# Fitting a nanobody to the strands and helix of a peptidase A2 domain

A surface that mixes charged and greasy side chains poses an awkward chemical problem. A binder gains by covering the greasy ones, but pays for any polar group it takes away from water and leaves without a partner. Our target, a peptidase A2 domain-containing protein from the Patescibacteria group, offers such a surface, built from several strands and a helix.

The target sequence: MKFRYKKYSPQVLRPVIPIEVIYESKAVPYEVLVDSGADSNIFDAQIAQILGLDLLLGKHAEVSGITGVEESMYIHNLDILVGGHLFKNVEVGFLKHMGRLGYGVVGQKGFFDLFVVKFDLKKEEIELKPR

The starting binder, a 121-residue nanobody: EVQLVESGGGLVQPGGSLRLSCAASGSISNIYTTAWYRQAPGKGRELVAGITSGRIIVYADSVKGRFTISRDNAKNTLYLQMNSLRPEDTAVYYCAFWIINRVTGLVNDYWGQGTLVTVSS

Backbone model:
């Protein structure tokens, strides 16, 4: 399956793709950065609120960004739909951070272990092949 | 508060087209996401198309290439252009807006009453 890079400015293209996030039969549209440098999946905590998922029942972790600011993350399992393919029981951490709203991150654990990913910046394309 | 009114449904022959509209009225603050859902008789509600907070468009695989979602932010109106309609597209179509309350920061969902689309065979 193929997706296009999203253009943010003449100089900035990012591999952000559309997904559906699914919890207890509720599906909501979302977008995620495909980031091979991320250890895991991290979504905006507002998605949990929208889905009626009780954020604080997730496993708590503290995370630090490069800037050194610590934030609480709450880890849950839910389903995602990517290019018409359903992936069940995917581990996702939710952050209340509001810095750059508009997309989550998918990473090594919970995405790159599900797909062979090809980035082609010159074509502005991302190709995902389920394993 | 916020009210959503869908329009544009009706009876159409296979291969035909319809354009659905969803007009939002009331105190519209920060829209988080908007979407069209559908529910066929005896089935669960499914996402048809959505516009994310970052304005990325999401389509169900069954409607890709046939349906186009768009939004007029000045009119707070969500559209669904449905082309090459098939009998399996027969359903009640609902629009949904998720709107951030400026004071609380909570996201509230608002739903229309539904508009029936029938694709005759």
């Amino acid at each position: 399956m193929k997706f296009r890079y999203k253009k943010y400015s003449p100089q900035v293209l990012r591999p952000v793709i559309p997904i559906e996030v699914i919890y207890e039969s509720k599906a909501v549209p979302y977008e995620v950065l495909v980031d091979s440098g991320a250890d895991s999946n991290i979504f905006d905590a507002q998605i949990a609120q929208i889905l009626g998922l009780d954020l604080l029942l997730g496993k708590h972790a503290e995370v630090s960004g490069i800037t050194g600011v610590e934030e609480s993350m709450y880890i849950h399992n839910l389903d995602i739909l990517v290019g018409g393919h359903l992936f069940k029981n995917v581990e996702v951490g939710f952050l209340k951070h509001m810095g750059r709203l508009g997309y989550g991150v998918v990473g090594q654990k919970g995405f790159f272990d599900l797909f062979v990913v090809k980035f082609d910046l010159k074509k502005e394309e991302i190709e995902l092949k389920p394993r | 508060e916020v009210q959503l009114v869908e329009s544009g449904g009706g009876l159409v022959q296979p291969g035909g087209s319809l354009r659905l509209s969803c007009a939002a009225s009331g105190s519209i603050s920060n829209i988080y996401t908007t979407a069209w859902y559908r529910q066929a008789p005896g089935k669960g509600r499914e996402l048809v198309a959505g516009i994310t907070s970052g304005r990325i468009i999401v389509y169900a695989d069954s409607v890709k290439g046939r349906f186009t979602i768009s939004r007029d932010n000045a009119k707070n109106t969500l559209y669904l252009q449905m082309n090459s309609l098939r009998p399996e597209d027969t359903a009640v179509y609902y629009c949904a807006f998720w709107i951030i309350n400026r004071v609380t920061g909570l996201v509230n969902d608002y739903w229309g009453q539904g508009t029936l689309v029938t694709v005759s065979s």

Every structure and binding effect here is inferred by computation, not observed in an experiment. Numbering runs sequentially along each chain, without an antibody scheme.

Of the nanobody's three binding loops, CDR2 begins against the target's strand residues Lys6, Pro18 and Pro29 to Glu31, while CDR1 and CDR3 meet the helix around Gln46 and Ile50. Each round makes one or two swaps in the binder and is compared with the best design so far.

## The CDR3 edge

What does D109E, lengthening an acidic side chain in CDR3, do?

Result: Predicted binding is improved. Asp109 has no lasting contact, whereas Glu109 forms a salt bridge with the target's Lys26, probably thanks to its extra carbon of reach. This appears to outweigh losing the contact from binder Tyr32 to target Ile47 and the hydrogen bond from binder Gly105 to target Gln46. The swap is kept.

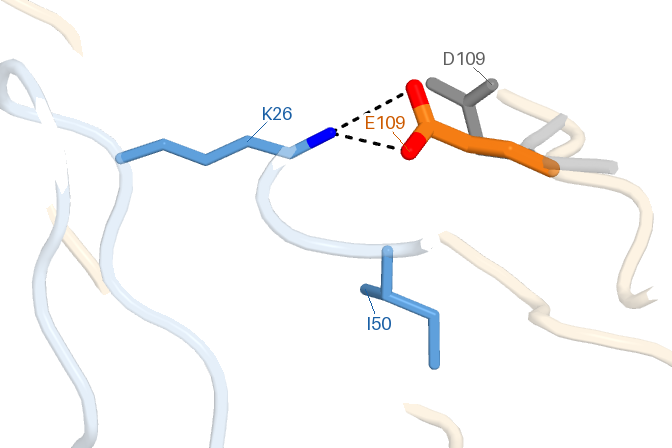
D109E near the target's Lys26 and Ile50, with the old side chain gray, the new one orange and target residues blue. In every panel, a dashed line is a polar contact in that particular model; a bond that most other predictions lack is treated as absent in the text.

How does I100Q, a polar swap in CDR3, fare?

Result: It is a predicted loss. Isoleucine and glutamine both only graze the target's Gln46, and the two contacts lost in the previous round return, so the contacts do not explain the drop. Ile100 stays.

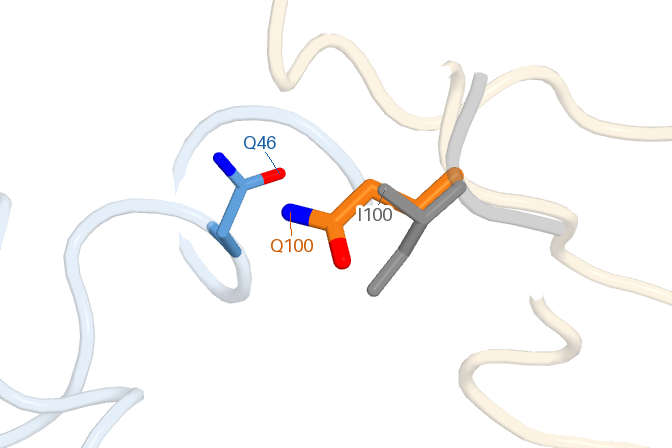
I100Q beside the target's Gln46.

## Where the loops meet strand and helix

What about G54L+W98F, which adds bulk in CDR2 and trims a ring in CDR3?

Result: The pair is computed to be strongly unfavorable. Leu54 keeps glycine's backbone hydrogen bonds to the target's Lys6 and Glu31 and adds packing against Tyr8, Glu31, Gly102 and Tyr103. Phe98 rests on target Ile50, as tryptophan does. The added contacts give no hint of the loss, and neither swap can be singled out. Both are dropped.

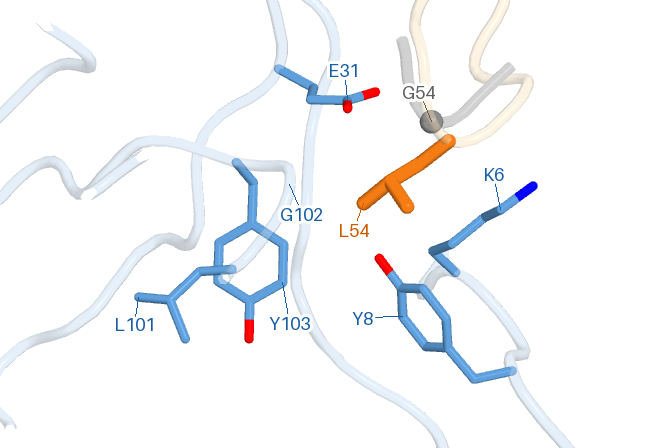
G54L among target residues including Lys6, Tyr8, Glu31 and Tyr103.

What happens with Y32N+V107I, in CDR1 and CDR3?

Result: Predicted binding is greatly reduced, and the complex cannot be modelled reliably. Before the swaps, the binder's Tyr32 hydrogen-bonds to target Asp44, and both Tyr32 and Val107 lie against Gln46 and Ile50 on the helix. Either change could disturb that patch, and neither is kept.

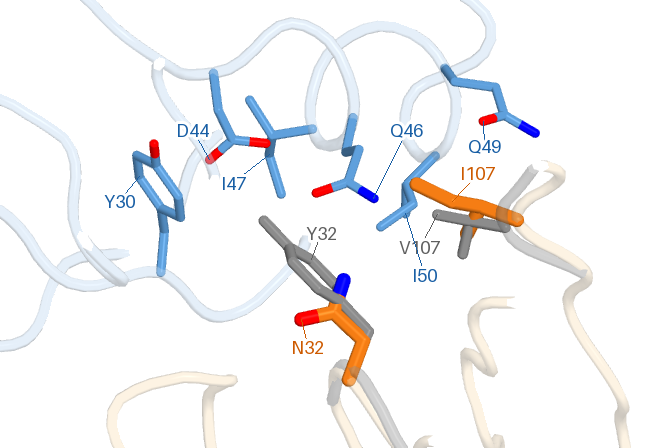
Y32N+V107I laid onto the earlier pose, near the target's Asp44, Gln46 and Ile50.

How does G54N in CDR2 do alone?

Result: A large predicted loss follows, with no trustworthy pose. Gly54 binds the target's Lys6 and Glu31 through its backbone. Since both replacements tried here accompany large losses, the loop may need a backbone shape that glycine adopts most easily. Gly54 remains.

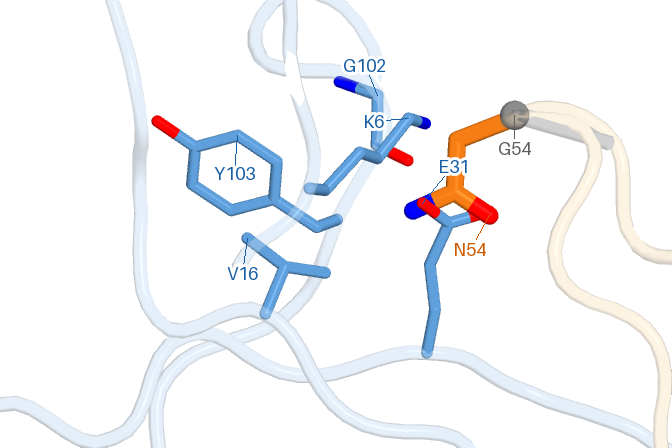
G54N laid onto the earlier pose, near the target's Lys6, Glu31 and Tyr103.

And T52L, a larger, greasier residue in CDR2?

Result: The swap is computed to be highly unfavorable, and the binder's placement becomes uncertain. Thr52 sits against the target's Pro29, Tyr30 and Glu31 and hydrogen-bonds to Glu31. Leucine has no hydroxyl for that bond and may be too bulky, so threonine stays.

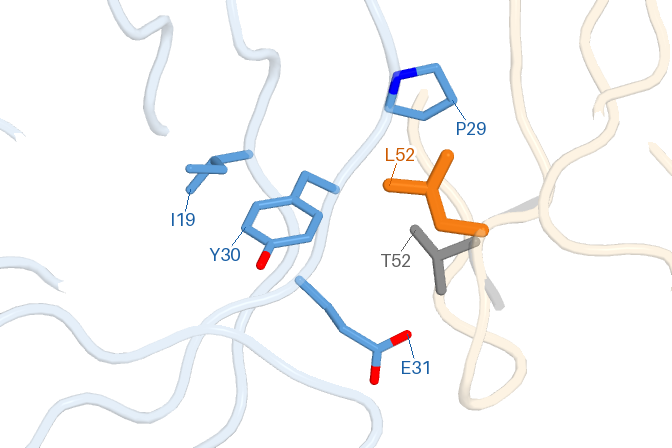
T52L laid onto the earlier pose, by the target's Pro29, Tyr30 and Glu31.

What does Y32D in CDR1 do by itself?

Result: Predicted binding falls sharply, again without a dependable model. Aspartate lacks the ring that covers the helix and would bring negative charge toward the target's Asp44. With the asparagine variant in mind, the missing tyrosine is a likelier common cause than charge. Tyr32 is retained.

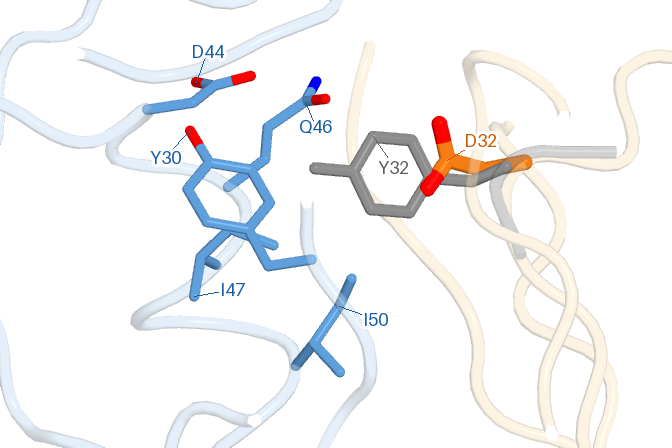
Y32D near the target's Asp44, Gln46, Ile47 and Ile50.

How does I56S, a small polar residue in CDR2, compare?

Result: This is a predicted gain. Ile56 leans on the target's Lys6, Val16, Pro18 and Glu31. Ser56 gives up the greasy contacts but hydrogen-bonds to Lys6 and Glu31, adding a backbone bond to Glu31 as the binder's Gly54 loses its own. A hydroxyl can both donate and accept hydrogen bonds, which likely suits these opposite charges better than hydrocarbon does. Ser56 is carried forward.

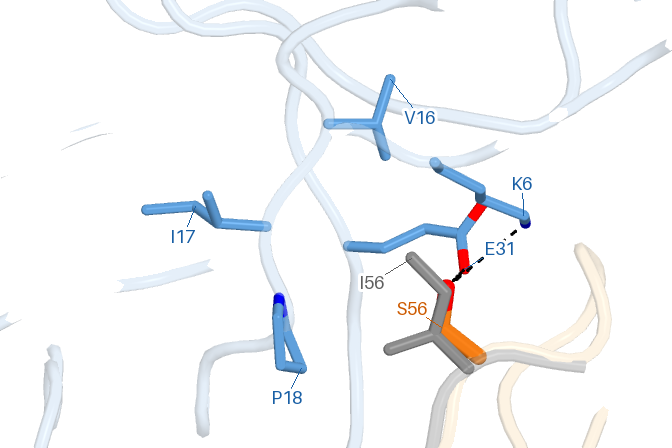
I56S among target residues including Lys6, Val16, Pro18 and Glu31.

What comes of Y32E+I100L, in CDR1 and CDR3?

Result: Predicted binding is much reduced. Glu32 loses tyrosine's bond to target Asp44 and its hold on the helix, merely brushing Gln46. Leu100 is as peripheral as isoleucine. Given Y32D, position 32 is the likelier cause, though this pair cannot prove it. Both swaps are discarded.

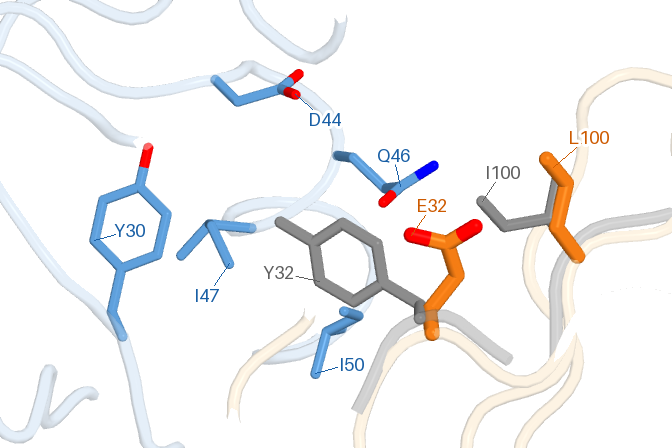
Y32E+I100L near the target's Asp44, Gln46 and Ile50.

What if CDR2 takes two prolines, T52P+Y59P?

Result: The predicted loss is large. Pro52 loses threonine's contacts with the target strand, and Pro59 loses tyrosine's faint touch on Glu20. The binder's Gly54 and Ser56 also release target Lys6. Proline restricts the backbone and lacks an amide hydrogen, so either swap might distort the loop. Neither stays.

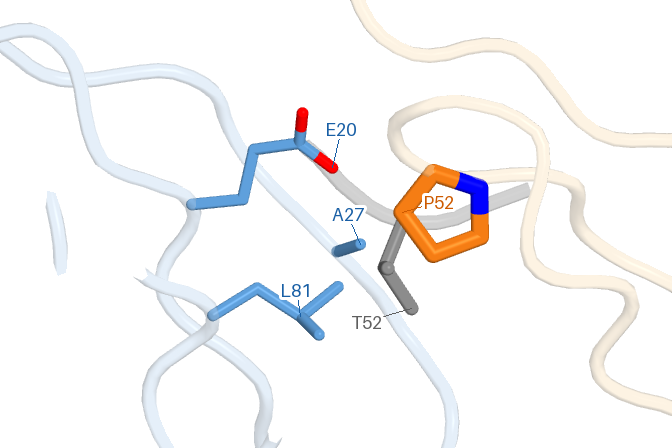
T52P, with the old binder laid onto the new pose, near the target's Glu20, Ala27 and Leu81.

## The helix face and the CDR2 margin

How does T33M+V107S, in CDR1 and CDR3, turn out?

Result: The pair is computed to be favorable. Thr33 scarcely reaches the target's Val28 and Pro29, but the longer Met33 nestles against both and Ile50, spanning strand and helix. Ser107 keeps valine's contact with Ile50 and backbone bond to Gln49, and adds side-chain and backbone hydrogen bonds to Gln46. Each swap plausibly suits its surroundings, but their contributions cannot be separated. Both are kept.

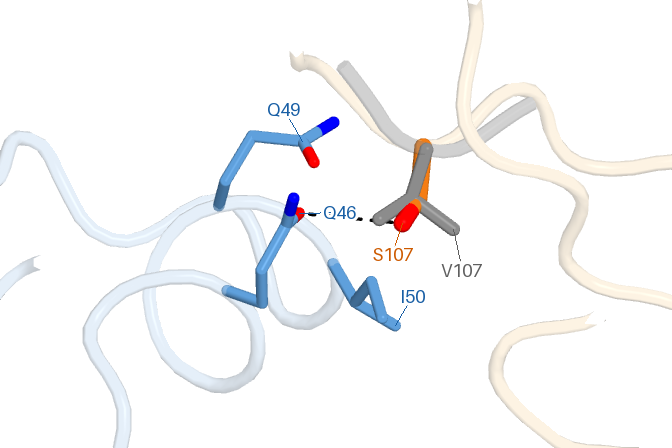
V107S against the target's Gln46, Gln49 and Ile50.

What is the effect of S53G+Y59L in CDR2?

Result: Predicted binding is essentially unchanged. Ser53 and Tyr59 only skim the target's Gly102 and Glu20, respectively, and their replacements make no stable contact. A few bonds and contacts slip elsewhere, including binder Tyr32's bond to target Asp44, without evident cost. The pair is not adopted.

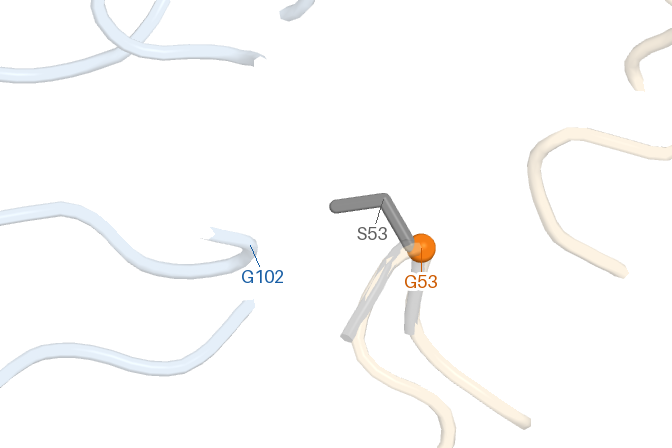
S53G beside the target's Gly102.

What does S56I, restoring the original CDR2 residue, do?

Result: Predicted binding is reduced. Isoleucine regains its packing, including against target Val16 and Pro18, but forfeits the hydrogen bonds to Lys6 and Glu31. The predictions thus prefer serine here in two different backgrounds, and it stays.

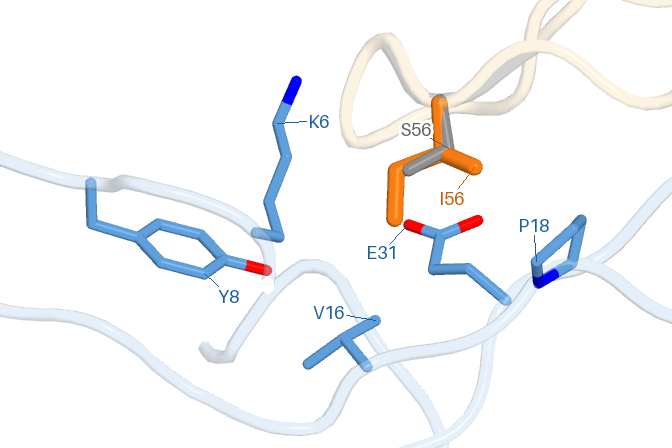
S56I among target residues including Lys6, Val16, Pro18 and Glu31.

How about S53T+L106H, in CDR2 and CDR3?

Result: The computed effect is about neutral. Thr53 settles against the target's Gly102, while His106 trades leucine's packing on Gln49 for glancing contact with Gln46 and Gln49. The effects may cancel, or both may be small. Neither swap is taken up.

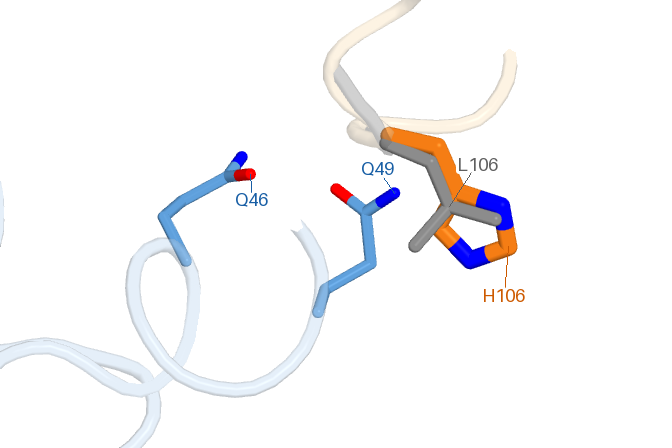
L106H near the target's Gln46 and Gln49.

What do longer side chains in CDR3, G105Q+S107R, bring?

Result: They bring a predicted loss. Gly105 and Ser107 both hydrogen-bond to the target's Gln46, and Ser107 also holds Gln49 and Ile50. Neither replacement keeps a steady contact, suggesting that the loop no longer fits against the helix. Both are set aside.

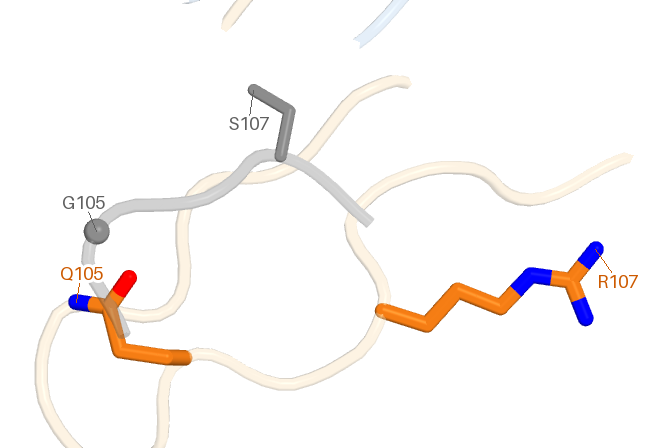
G105Q+S107R, with the old binder laid onto the new pose and no target residue close enough to draw.

What does T34I in CDR1 change?

Result: Predicted binding stays about level. Both residues hardly touch the target's Pro29, and a new backbone bond from binder Arg55 to target Glu31 brings no clear benefit. Thr34 remains.

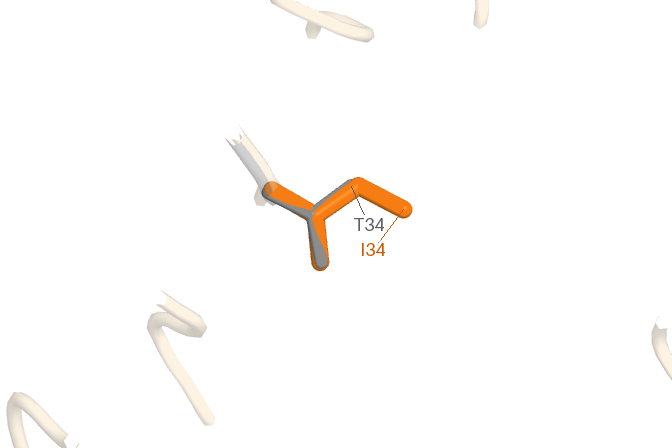
T34I, with no target residue close enough to draw.

## The whole interface

The best design overall carries T33M+I56S+V107S+D109E. Its predicted binding is greatly improved over the start, and its interface is modelled with confidence.

Its sequence: EVQLVESGGGLVQPGGSLRLSCAASGSISNIYMTAWYRQAPGKGRELVAGITSGRSIVYADSVKGRFTISRDNAKNTLYLQMNSLRPEDTAVYYCAFWIINRVTGLSNEYWGQGTLVTVSS

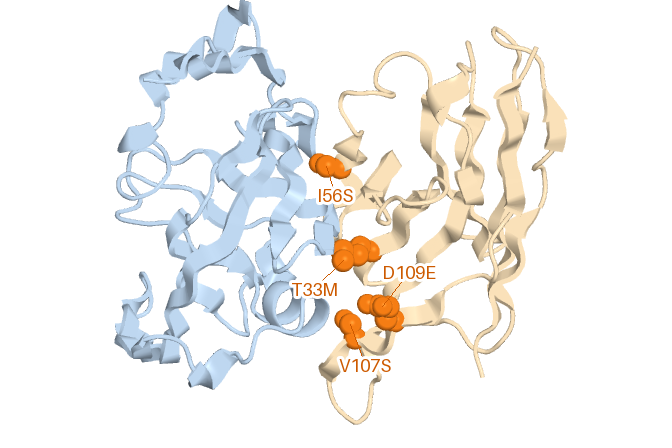
The final complex, with the target pale blue, the binder pale orange and side chains that differ from the start as orange spheres.

Along the target's strands, the predictions favor small CDR2 residues that offer hydrogen bonds to Lys6 and Glu31: Thr52, Gly54 and Ser56. Around the target's Pro29, they retain greasy cover from the binder's Leu47 and Val58.

At the helix, they favor the binder's Tyr32, with Trp98 also resting on target Ile50. They also favor, as a pair, a long nonpolar Met33 and a small polar Ser107. Glutamate is preferred to aspartate at binder position 109, although its salt bridge to target Lys26 is not among the final model's contacts.

The predictions argue against replacing Tyr32, enlarging positions 52 or 54, putting isoleucine at 56 or glutamine at 100, adding the two CDR2 prolines, or lengthening 105 and 107 together. This target appears to reward matched chemistry and a close fit more than extra contacts.